# Swapping residues in an antibody against a RelE/ParE family toxin

The target is a type II toxin-antitoxin system RelE/ParE family toxin from Ekhidna sp.

Target sequence: MNNYEVEATEAFMNKLLIIIDRIKEDRPTVAKKLRKEILQIVKSLRKMPFRYRQSIYFEDENTRDLIFKGFTIIYEIQNEKVVVFSIVKHQSIP

Starting antibody Fv, with H: for the heavy chain and L: for the light chain, each numbered sequentially: VH: EVQLVESGGGLVQPGGSLRLSCAASGFNLRDYGMHWVRQAPGKGLEWVAYIALGEDSIYYADSVKGRFTISADTSKNTAYLQMNSLRAEDTAVYYCAREIDPEEQPAGLGDFFAYWGQGTLVTVSS VL: DIQMTQSPSSLSASVGDRVTITCRASQSIYNFLAWYQQKPGKAPKLLIYSASSLQSGVPSRFSGSRSGTDFTLTISSLQPEDFATYYCQQSFSFPLTFGQGTKVEIK

Computed backbone of the complex, before any changes:
Amino acid sequence: MNNYEVEATEAFMNKLLIIIDRIKEDRPTVAKKLRKEILQIVKSLRKMPFRYRQSIYFEDENTRDLIFKGFTIIYEIQNEKVVVFSIVKHQSIP
Amino acid sequence: EVQLVESGGGLVQPGGSLRLSCAASGFNLRDYGMHWVRQAPGKGLEWVAYIALGEDSIYYADSVKGRFTISADTSKNTAYLQMNSLRAEDTAVYYCAREIDPEEQPAGLGDFFAYWGQGTLVTVSS
Amino acid sequence: DIQMTQSPSSLSASVGDRVTITCRASQSIYNFLAWYQQKPGKAPKLLIYSASSLQSGVPSRFSGSRSGTDFTLTISSLQPEDFATYYCQQSFSFPLTFGQGTKVEIK
Repeated sequence: MNNYEVEATEAFMNKLLIIIDRIKEDRPTVAKKLRKEILQIVKSLRKMPFRYRQSIYFEDENTRDLIFKGFTIIYEIQNEKVVVFSIVKHQSIP
Repeated sequence: EVQLVESGGGLVQPGGSLRLSCAASGFNLRDYGMHWVRQAPGKGLEWVAYIALGEDSIYYADSVKGRFTISADTSKNTAYLQMNSLRAEDTAVYYCAREIDPEEQPAGLGDFFAYWGQGTLVTVSS
Repeated sequence: DIQMTQSPSSLSASVGDRVTITCRASQSIYNFLAWYQQKPGKAPKLLIYSASSLQSGVPSRFSGSRSGTDFTLTISSLQPEDFATYYCQQSFSFPLTFGQGTKVEIK
């Protein structure tokens, strides 16, 4: 069972922090919990990253969508590396 | 004034148990995440556990998972660390620590330890 | 898990010296890094959070910076009260991890 190297790009982090900052304005506890949960689920992609479905945003079988709490986390699998490059809201319905 | 006071340390044999307490004042424990961090004699810092009642969140270091339980009692404004099946490598000064205020951080809301107690020594020895 | 590697393990310096301590993360942690100072028999004290933000009450001779996964704590002019052990800590993901520490000693 091989572990993949998981990388969160600066682009992903910038989008995530914008989302977190907006939630923090009214609900700082919710924002803090969400940041932790999203980063932990990103870390979980080190194992079996092909278990999530092929992305609806890209015609590439190596690009996958992870849906979590109304967010879609988009990542690409490159050999033994997972690159998490985007997160979007309102794409939680399959 | 934020203040944290640990208690409950002592000498215990391997396989034994201890419960550490972290009495908090100057803030409501319901509103902040609390951590336990330990330091073996002459060694560095090791994060142990986290609880945040407002988040309904608990996390543990792998080295203590299944043996230690973190909890809190809001009526006493006190966090606890129940330590079971103690081993010699658990010998350390145990600190409780409170996170930095969220408004002092622009975004991200990292877990940074702004307030620390004085520590309580746990010695596990036959 | 994210490993934090500090260098050097120890250094000797004189009052007035510029001191630089580095910490490398085993993966990208963005700016989720803190620096702590610890004197013998005392709890750690937060110096820098979010890689470069100075904690309230900490002298301006302390500064932090980030270049990729490399983080630096700088003391611009070492003072007698700065002889201590310094630790970095990441808060990007659990488990939270510290560097092994850097002891700053008087020369």

All structures and binding effects described here are computed, not measured. "The baseline" always means the best design so far.

1. What happens if H:P106I and H:G108Q in CDR-H3 are combined with L:S28G in CDR-L1? This mutant is predicted to be very harmful, so the baseline stays as it is. In the baseline, H:P106 lightly touches target D21 and K24, the backbone of H:G108 hydrogen-bonds to target R35, and L:S28 grazes target A8. The model gives no reliable placement for the mutant, so its contacts cannot explain the result. One possible reason is that glutamine's side chain is too bulky where glycine has none.

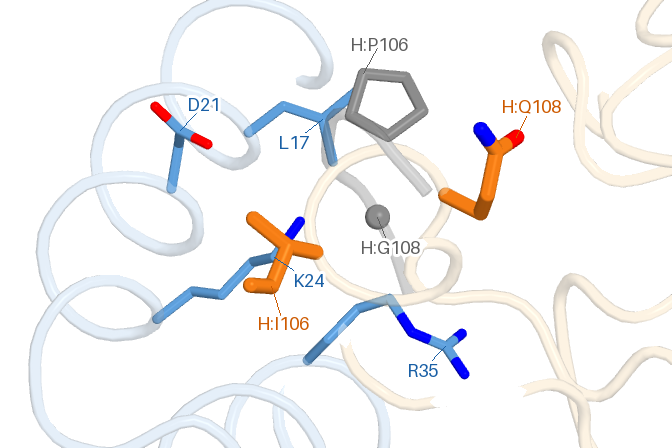
H:G108Q and H:P106I, laid onto the earlier design's pose, with the old side chains gray, the new ones orange and target L17, D21, K24 and R35 blue. Here and below, any dashes link polar atoms that lie close in one sampled model; the description keeps to bonds found in a majority of the models.

2. Can two acids differ by one carbon and still do the same job? This mutant pairs H:E99D in CDR-H3 with L:S93F in CDR-L3. It is predicted to be helpful, and both swaps join the baseline. H:D99 keeps the salt bridge to target K32 that H:E99 makes. L:S93 has only slight contact with target Q40 and K43, whereas L:F93 rests against target L39, V42 and K43. The larger aromatic surface probably contributes, though the two swaps are not tested apart.

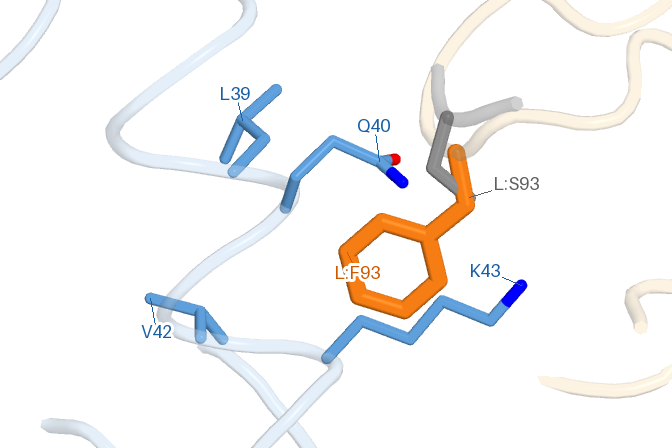
L:S93F beside target L39, Q40, V42 and K43.

3. Does the hydroxyl of L:Y30 in CDR-L1 matter? Here L:Y30F removes it, while H:P102Y puts an aromatic residue into CDR-H3. Together the swaps are predicted to be harmless, with no real gain, and the baseline is kept. L:Y30 hydrogen-bonds to target N14 and touches target E10, M13 and L17. L:F30 loses that bond but lies along target A8, T9, E10 and M13. H:Y102 still meets target P28, as H:P102 does, and its backbone bonds to target K24. New contacts plausibly offset the lost hydrogen bond.

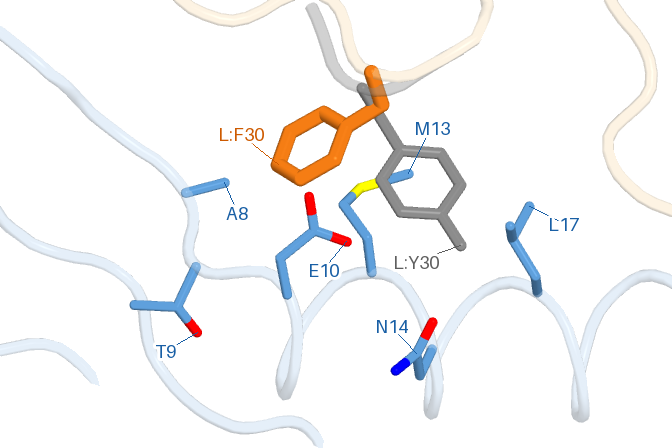
L:Y30F with target A8, T9, E10, M13, N14 and L17.

4. What if the same pair, H:P102Y and L:Y30F, is joined by L:F94S in CDR-L3? This mutant is predicted to be helpful, and all three swaps are carried forward. H:Y102 again meets target P28, and L:F30 again covers target A8, T9, E10 and M13. L:F94 touches target K36 and Q40, with backbone hydrogen bonds to Q40 and K43; L:S94 keeps only the one to K43. Since the pair alone changes little, the gain appears to come from adding L:F94S. The contacts do not show why, because this swap loses more of them than it makes.

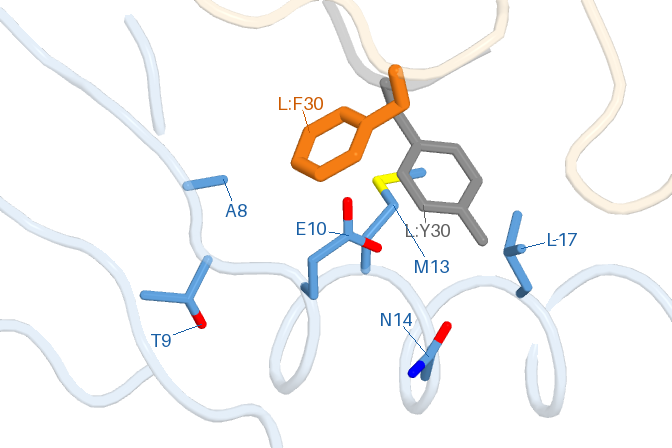
L:Y30F in the three-swap mutant, with target A8, T9, E10, M13, N14 and L17.

5. Is any greasy side chain good enough? This mutant tries three: H:Y59L in CDR-H2, H:L109W in CDR-H3 and L:F93I in CDR-L3. The combination is predicted to be very harmful, and the baseline does not change. H:Y59 lies on target K36 and Q40, but H:L59 has no steady contact. H:L109 sits among target I20, K24, A31 and K32 and makes a backbone hydrogen bond to R35; H:W109 gives up that bond and shifts to L17, I20 and R35. L:I93 still touches L39, Q40 and K43. Tryptophan may simply be too large for leucine's place, but the blame cannot be divided.

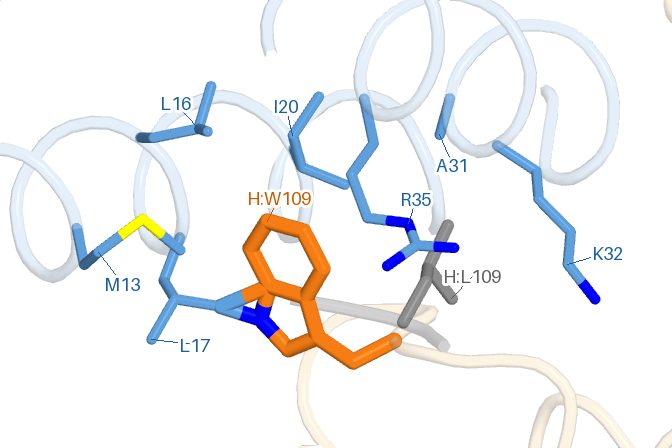
H:L109W with target M13, L16, L17, I20, A31, K32 and R35.

6. Now consider H:Y102L in CDR-H3 together with L:F93N in CDR-L3: do both positions need their rings? The mutant is predicted to be very harmful and is set aside. H:L102 still reaches target P28, as H:Y102 does. L:F93 covers target L39, V42 and K43, while L:N93 makes only faint contact with L39, Q40 and K43. The salt bridge between L:D1 and target K43 also disappears. A small polar side chain is probably a poor substitute for phenylalanine here, though the swaps are not separated.

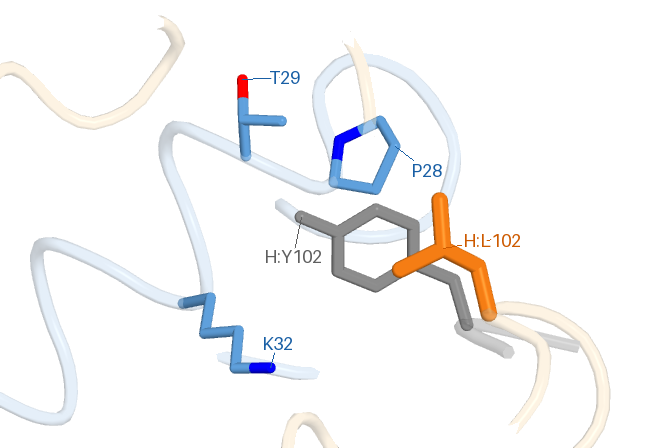
H:Y102L with target P28, T29 and K32.

7. Do more contacts mean better binding? L:S94Y in CDR-L3 puts an aromatic ring back at position 94, and H:A107I enlarges a CDR-H3 residue. The mutant is predicted to be harmful, leaving the baseline in place. L:S94 offers one backbone hydrogen bond, to target K43. L:Y94 adds another to Q40, a side-chain hydrogen bond to K36, and contact with K36 and Q40. H:A107 just brushes target L17 and D21, while H:I107 presses on L17. The contacts increase, so they do not explain the loss.

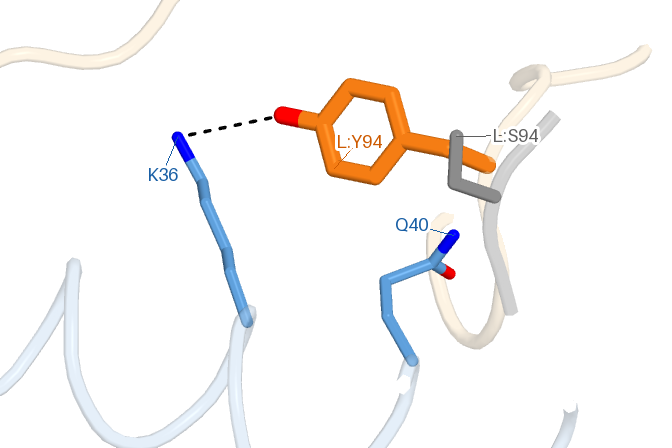
L:S94Y near target K36 and Q40.

8. How much does the shape of a side chain count? H:L109I in CDR-H3 moves a branch, and L:F92T in CDR-L3 replaces a ring with a small polar group. Together they are predicted to be harmful, so neither is kept. H:I109 holds its backbone hydrogen bond to target R35 and its contacts with K24, A31 and K32, but trades I20 for P28. L:F92 rests on target M13 and L39; L:T92 has only weak contact there and with R35. The lost aromatic surface is a likely factor.

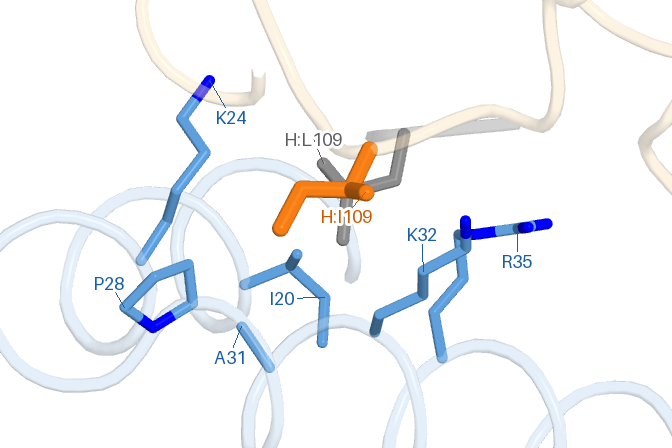
H:L109I with target I20, K24, P28, A31, K32 and R35.

9. What do H:G54I and H:Y59S in CDR-H2 do alongside H:Q105E in CDR-H3? This mutant is predicted to be very harmful, and the baseline stands. H:G54 only grazes target T29, while H:I54 sits firmly against it. H:E105 keeps the backbone hydrogen bond to target K24 that H:Q105 makes. H:Y59 lies on target K36 and Q40, but H:S59 has no steady contact. Serine is probably too small to replace tyrosine's reach, though the three swaps are tested only together.

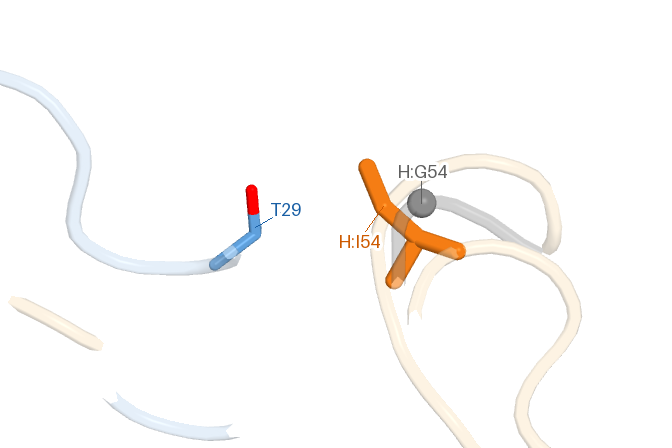
H:G54I beside target T29.

10. Can CDR-H3 take H:A107I together with H:L109P? The prediction is very harmful, so the baseline is unchanged. H:I107 gains contact with target L17, where H:A107 has only a light touch on L17 and D21. H:P109 keeps target A31, K32 and the backbone hydrogen bond to R35, but loses I20 and K24. Backbone hydrogen bonds from H:G108 to target R35 and from H:G110 to K32 vanish too. Proline's rigidity may disturb the loop.

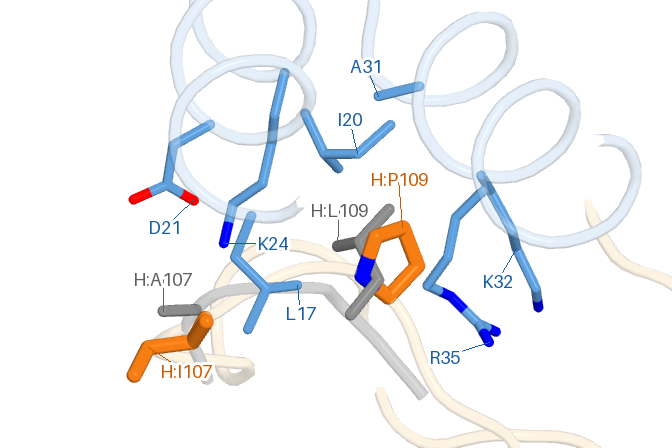
H:L109P and H:A107I with target L17, I20, D21, K24, A31, K32 and R35.

11. Could proline suit another loop? H:L53P goes into CDR-H2, and H:P106K takes a proline out of CDR-H3. This mutant is predicted to be helpful and becomes the new baseline. H:L53 has no steady contact, whereas H:P53 rests on target T29. H:K106, like H:P106, only lightly touches target D21 and K24. Nearby, H:D56 gains a salt bridge to target K33 as H:E55 lets go of K32 and K33. The new contacts in CDR-H2 may account for the gain, but H:P106K cannot be ruled out.

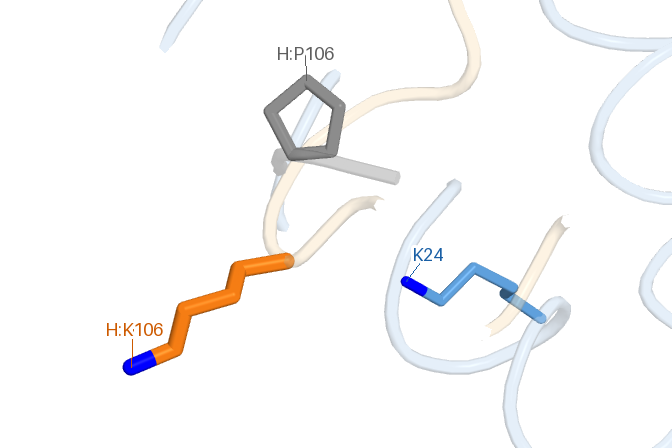
H:P106K near target K24.

12. What if charge is altered at two CDR-H3 acids, with H:D99R and H:D111N? The mutant is predicted to be very harmful and is not carried forward. H:D99 forms a salt bridge with target K32, and H:D111 with K32, R35 and K36. The model finds no dependable position for the mutant, so its new contacts cannot be read. Charge offers a plausible reason: arginine would repel this basic surface, and asparagine cannot form the salt bridges.

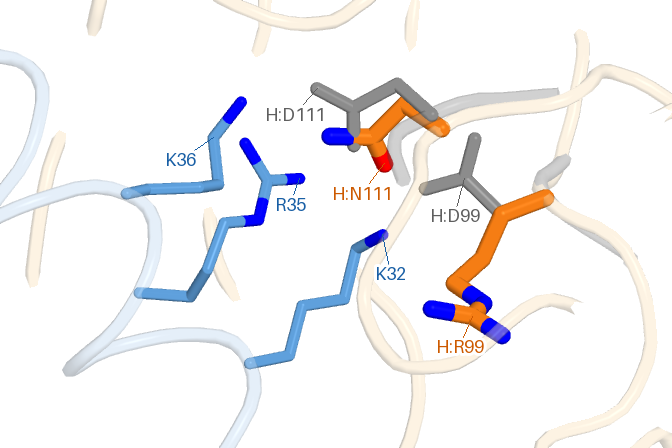
H:D111N and H:D99R, laid onto the earlier design's pose, with target K32, R35 and K36.

13. Does a big ring at H:105 make up for a lost one at L:30? The mutant carries H:Q105W in CDR-H3 and L:F30V in CDR-L1. It is predicted to be very harmful, and the baseline remains. H:Q105 makes a backbone hydrogen bond to target K24; H:W105 instead leans on P28 and K32. L:F30 covers target A8, T9, E10 and M13, but L:V30 reaches only M13. Valine's smaller size probably explains that lost coverage, though not necessarily the whole result.

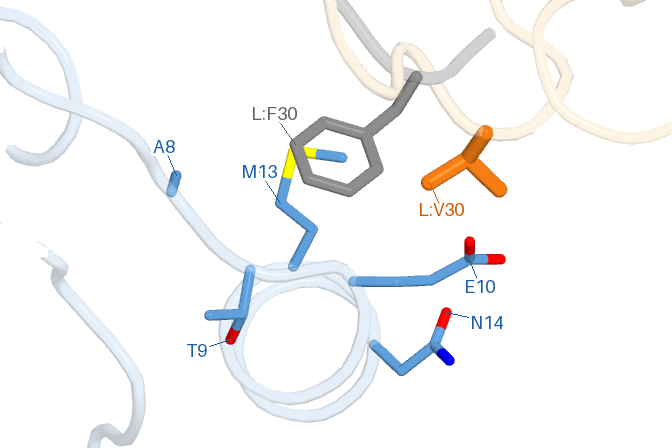
L:F30V with target A8, T9, E10, M13 and N14.

14. Can one aromatic residue stand in for another? H:Y59W in CDR-H2 tests this, together with H:D31L in CDR-H1. The pair is predicted to be harmless, but it brings no clear gain and the baseline is kept. H:L31 makes the same backbone hydrogen bond to target T29 as H:D31. H:W59 stays on target K36 but leaves Q40. An aromatic ring on K36 may be enough to hold this position.

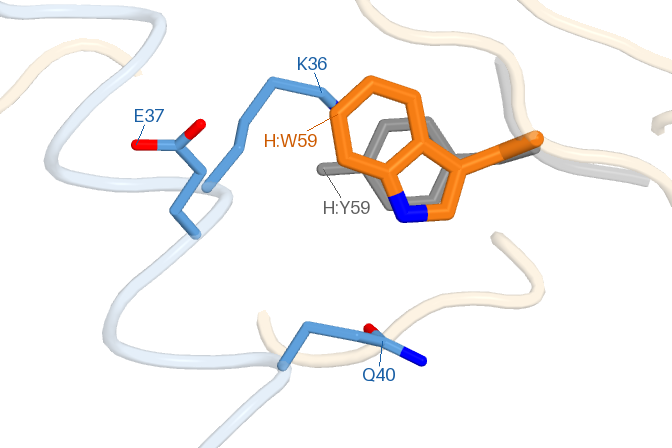
H:Y59W with target K36, E37 and Q40.

15. And if L:F30V is paired with a different partner, L:Q27Y, also in CDR-L1? The mutant is predicted to be harmful, and neither swap is adopted. The side chain of L:Q27 hydrogen-bonds to the backbone of target V6; L:Y27 bonds to E5 instead and touches E5 and E7. L:V30 again keeps only target M13 out of A8, T9, E10 and M13. Less coverage at position 30 is a reasonable suspect, but L:Q27Y may share the blame.

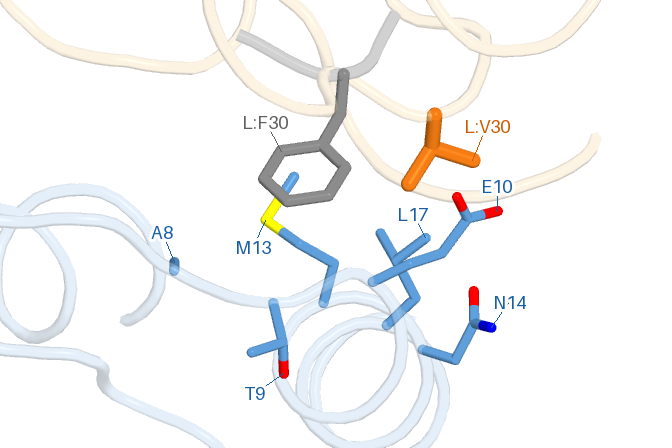
L:F30V with target A8, T9, E10, M13, N14 and L17.

The best design overall is the mutant from paragraph 11, predicted to be far better than the start. It carries H:L53P, H:E99D, H:P102Y, H:P106K, L:Y30F, L:S93F and L:F94S.

Final design: VH: EVQLVESGGGLVQPGGSLRLSCAASGFNLRDYGMHWVRQAPGKGLEWVAYIAPGEDSIYYADSVKGRFTISADTSKNTAYLQMNSLRAEDTAVYYCARDIDYEEQKAGLGDFFAYWGQGTLVTVSS VL: DIQMTQSPSSLSASVGDRVTITCRASQSIFNFLAWYQQKPGKAPKLLIYSASSLQSGVPSRFSGSRSGTDFTLTISSLQPEDFATYYCQQSFFSPLTFGQGTKVEIK

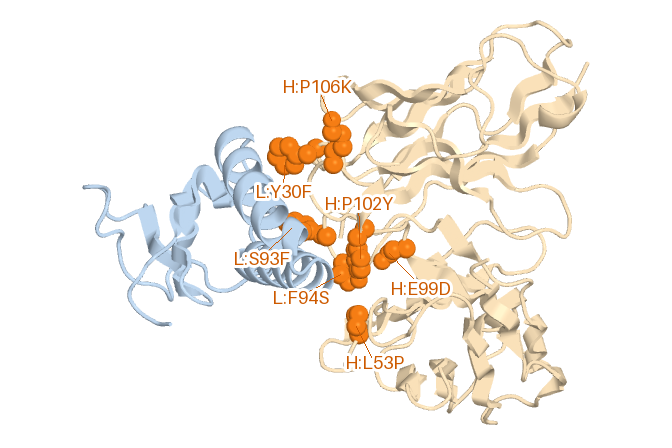
The whole final complex, with the target pale blue, the binder pale orange and the side chains that differ from the start shown as orange spheres.

What does this target want from a binder? The predictions favor acids facing its basic patch: H:D99 and H:D111 toward target K32, R35 and K36, and H:D56 toward K33. Removing or reversing charge at H:99 and H:111 together is best avoided.

They also favor aromatic residues at H:59, L:30, L:92 and L:93. At H:59, tryptophan is tolerated, while leucine and serine appear only in harmful mutants. So do valine at L:30, threonine at L:92, and isoleucine or asparagine at L:93. Leucine seems the safest choice at H:109, since tryptophan, isoleucine and proline all appear in mutants that do worse. Each of these swaps has partners, so the lessons are likely rather than proven.

More bulk is not always better. Serine is favored over phenylalanine at L:94, and the mutant with tyrosine there also does worse. Small residues at H:107 and H:108 look prudent, and H:Q105 is best left alone, although its backbone does the bonding. Proline at H:53 and lysine at H:106 are favored as a pair, with their separate shares unknown.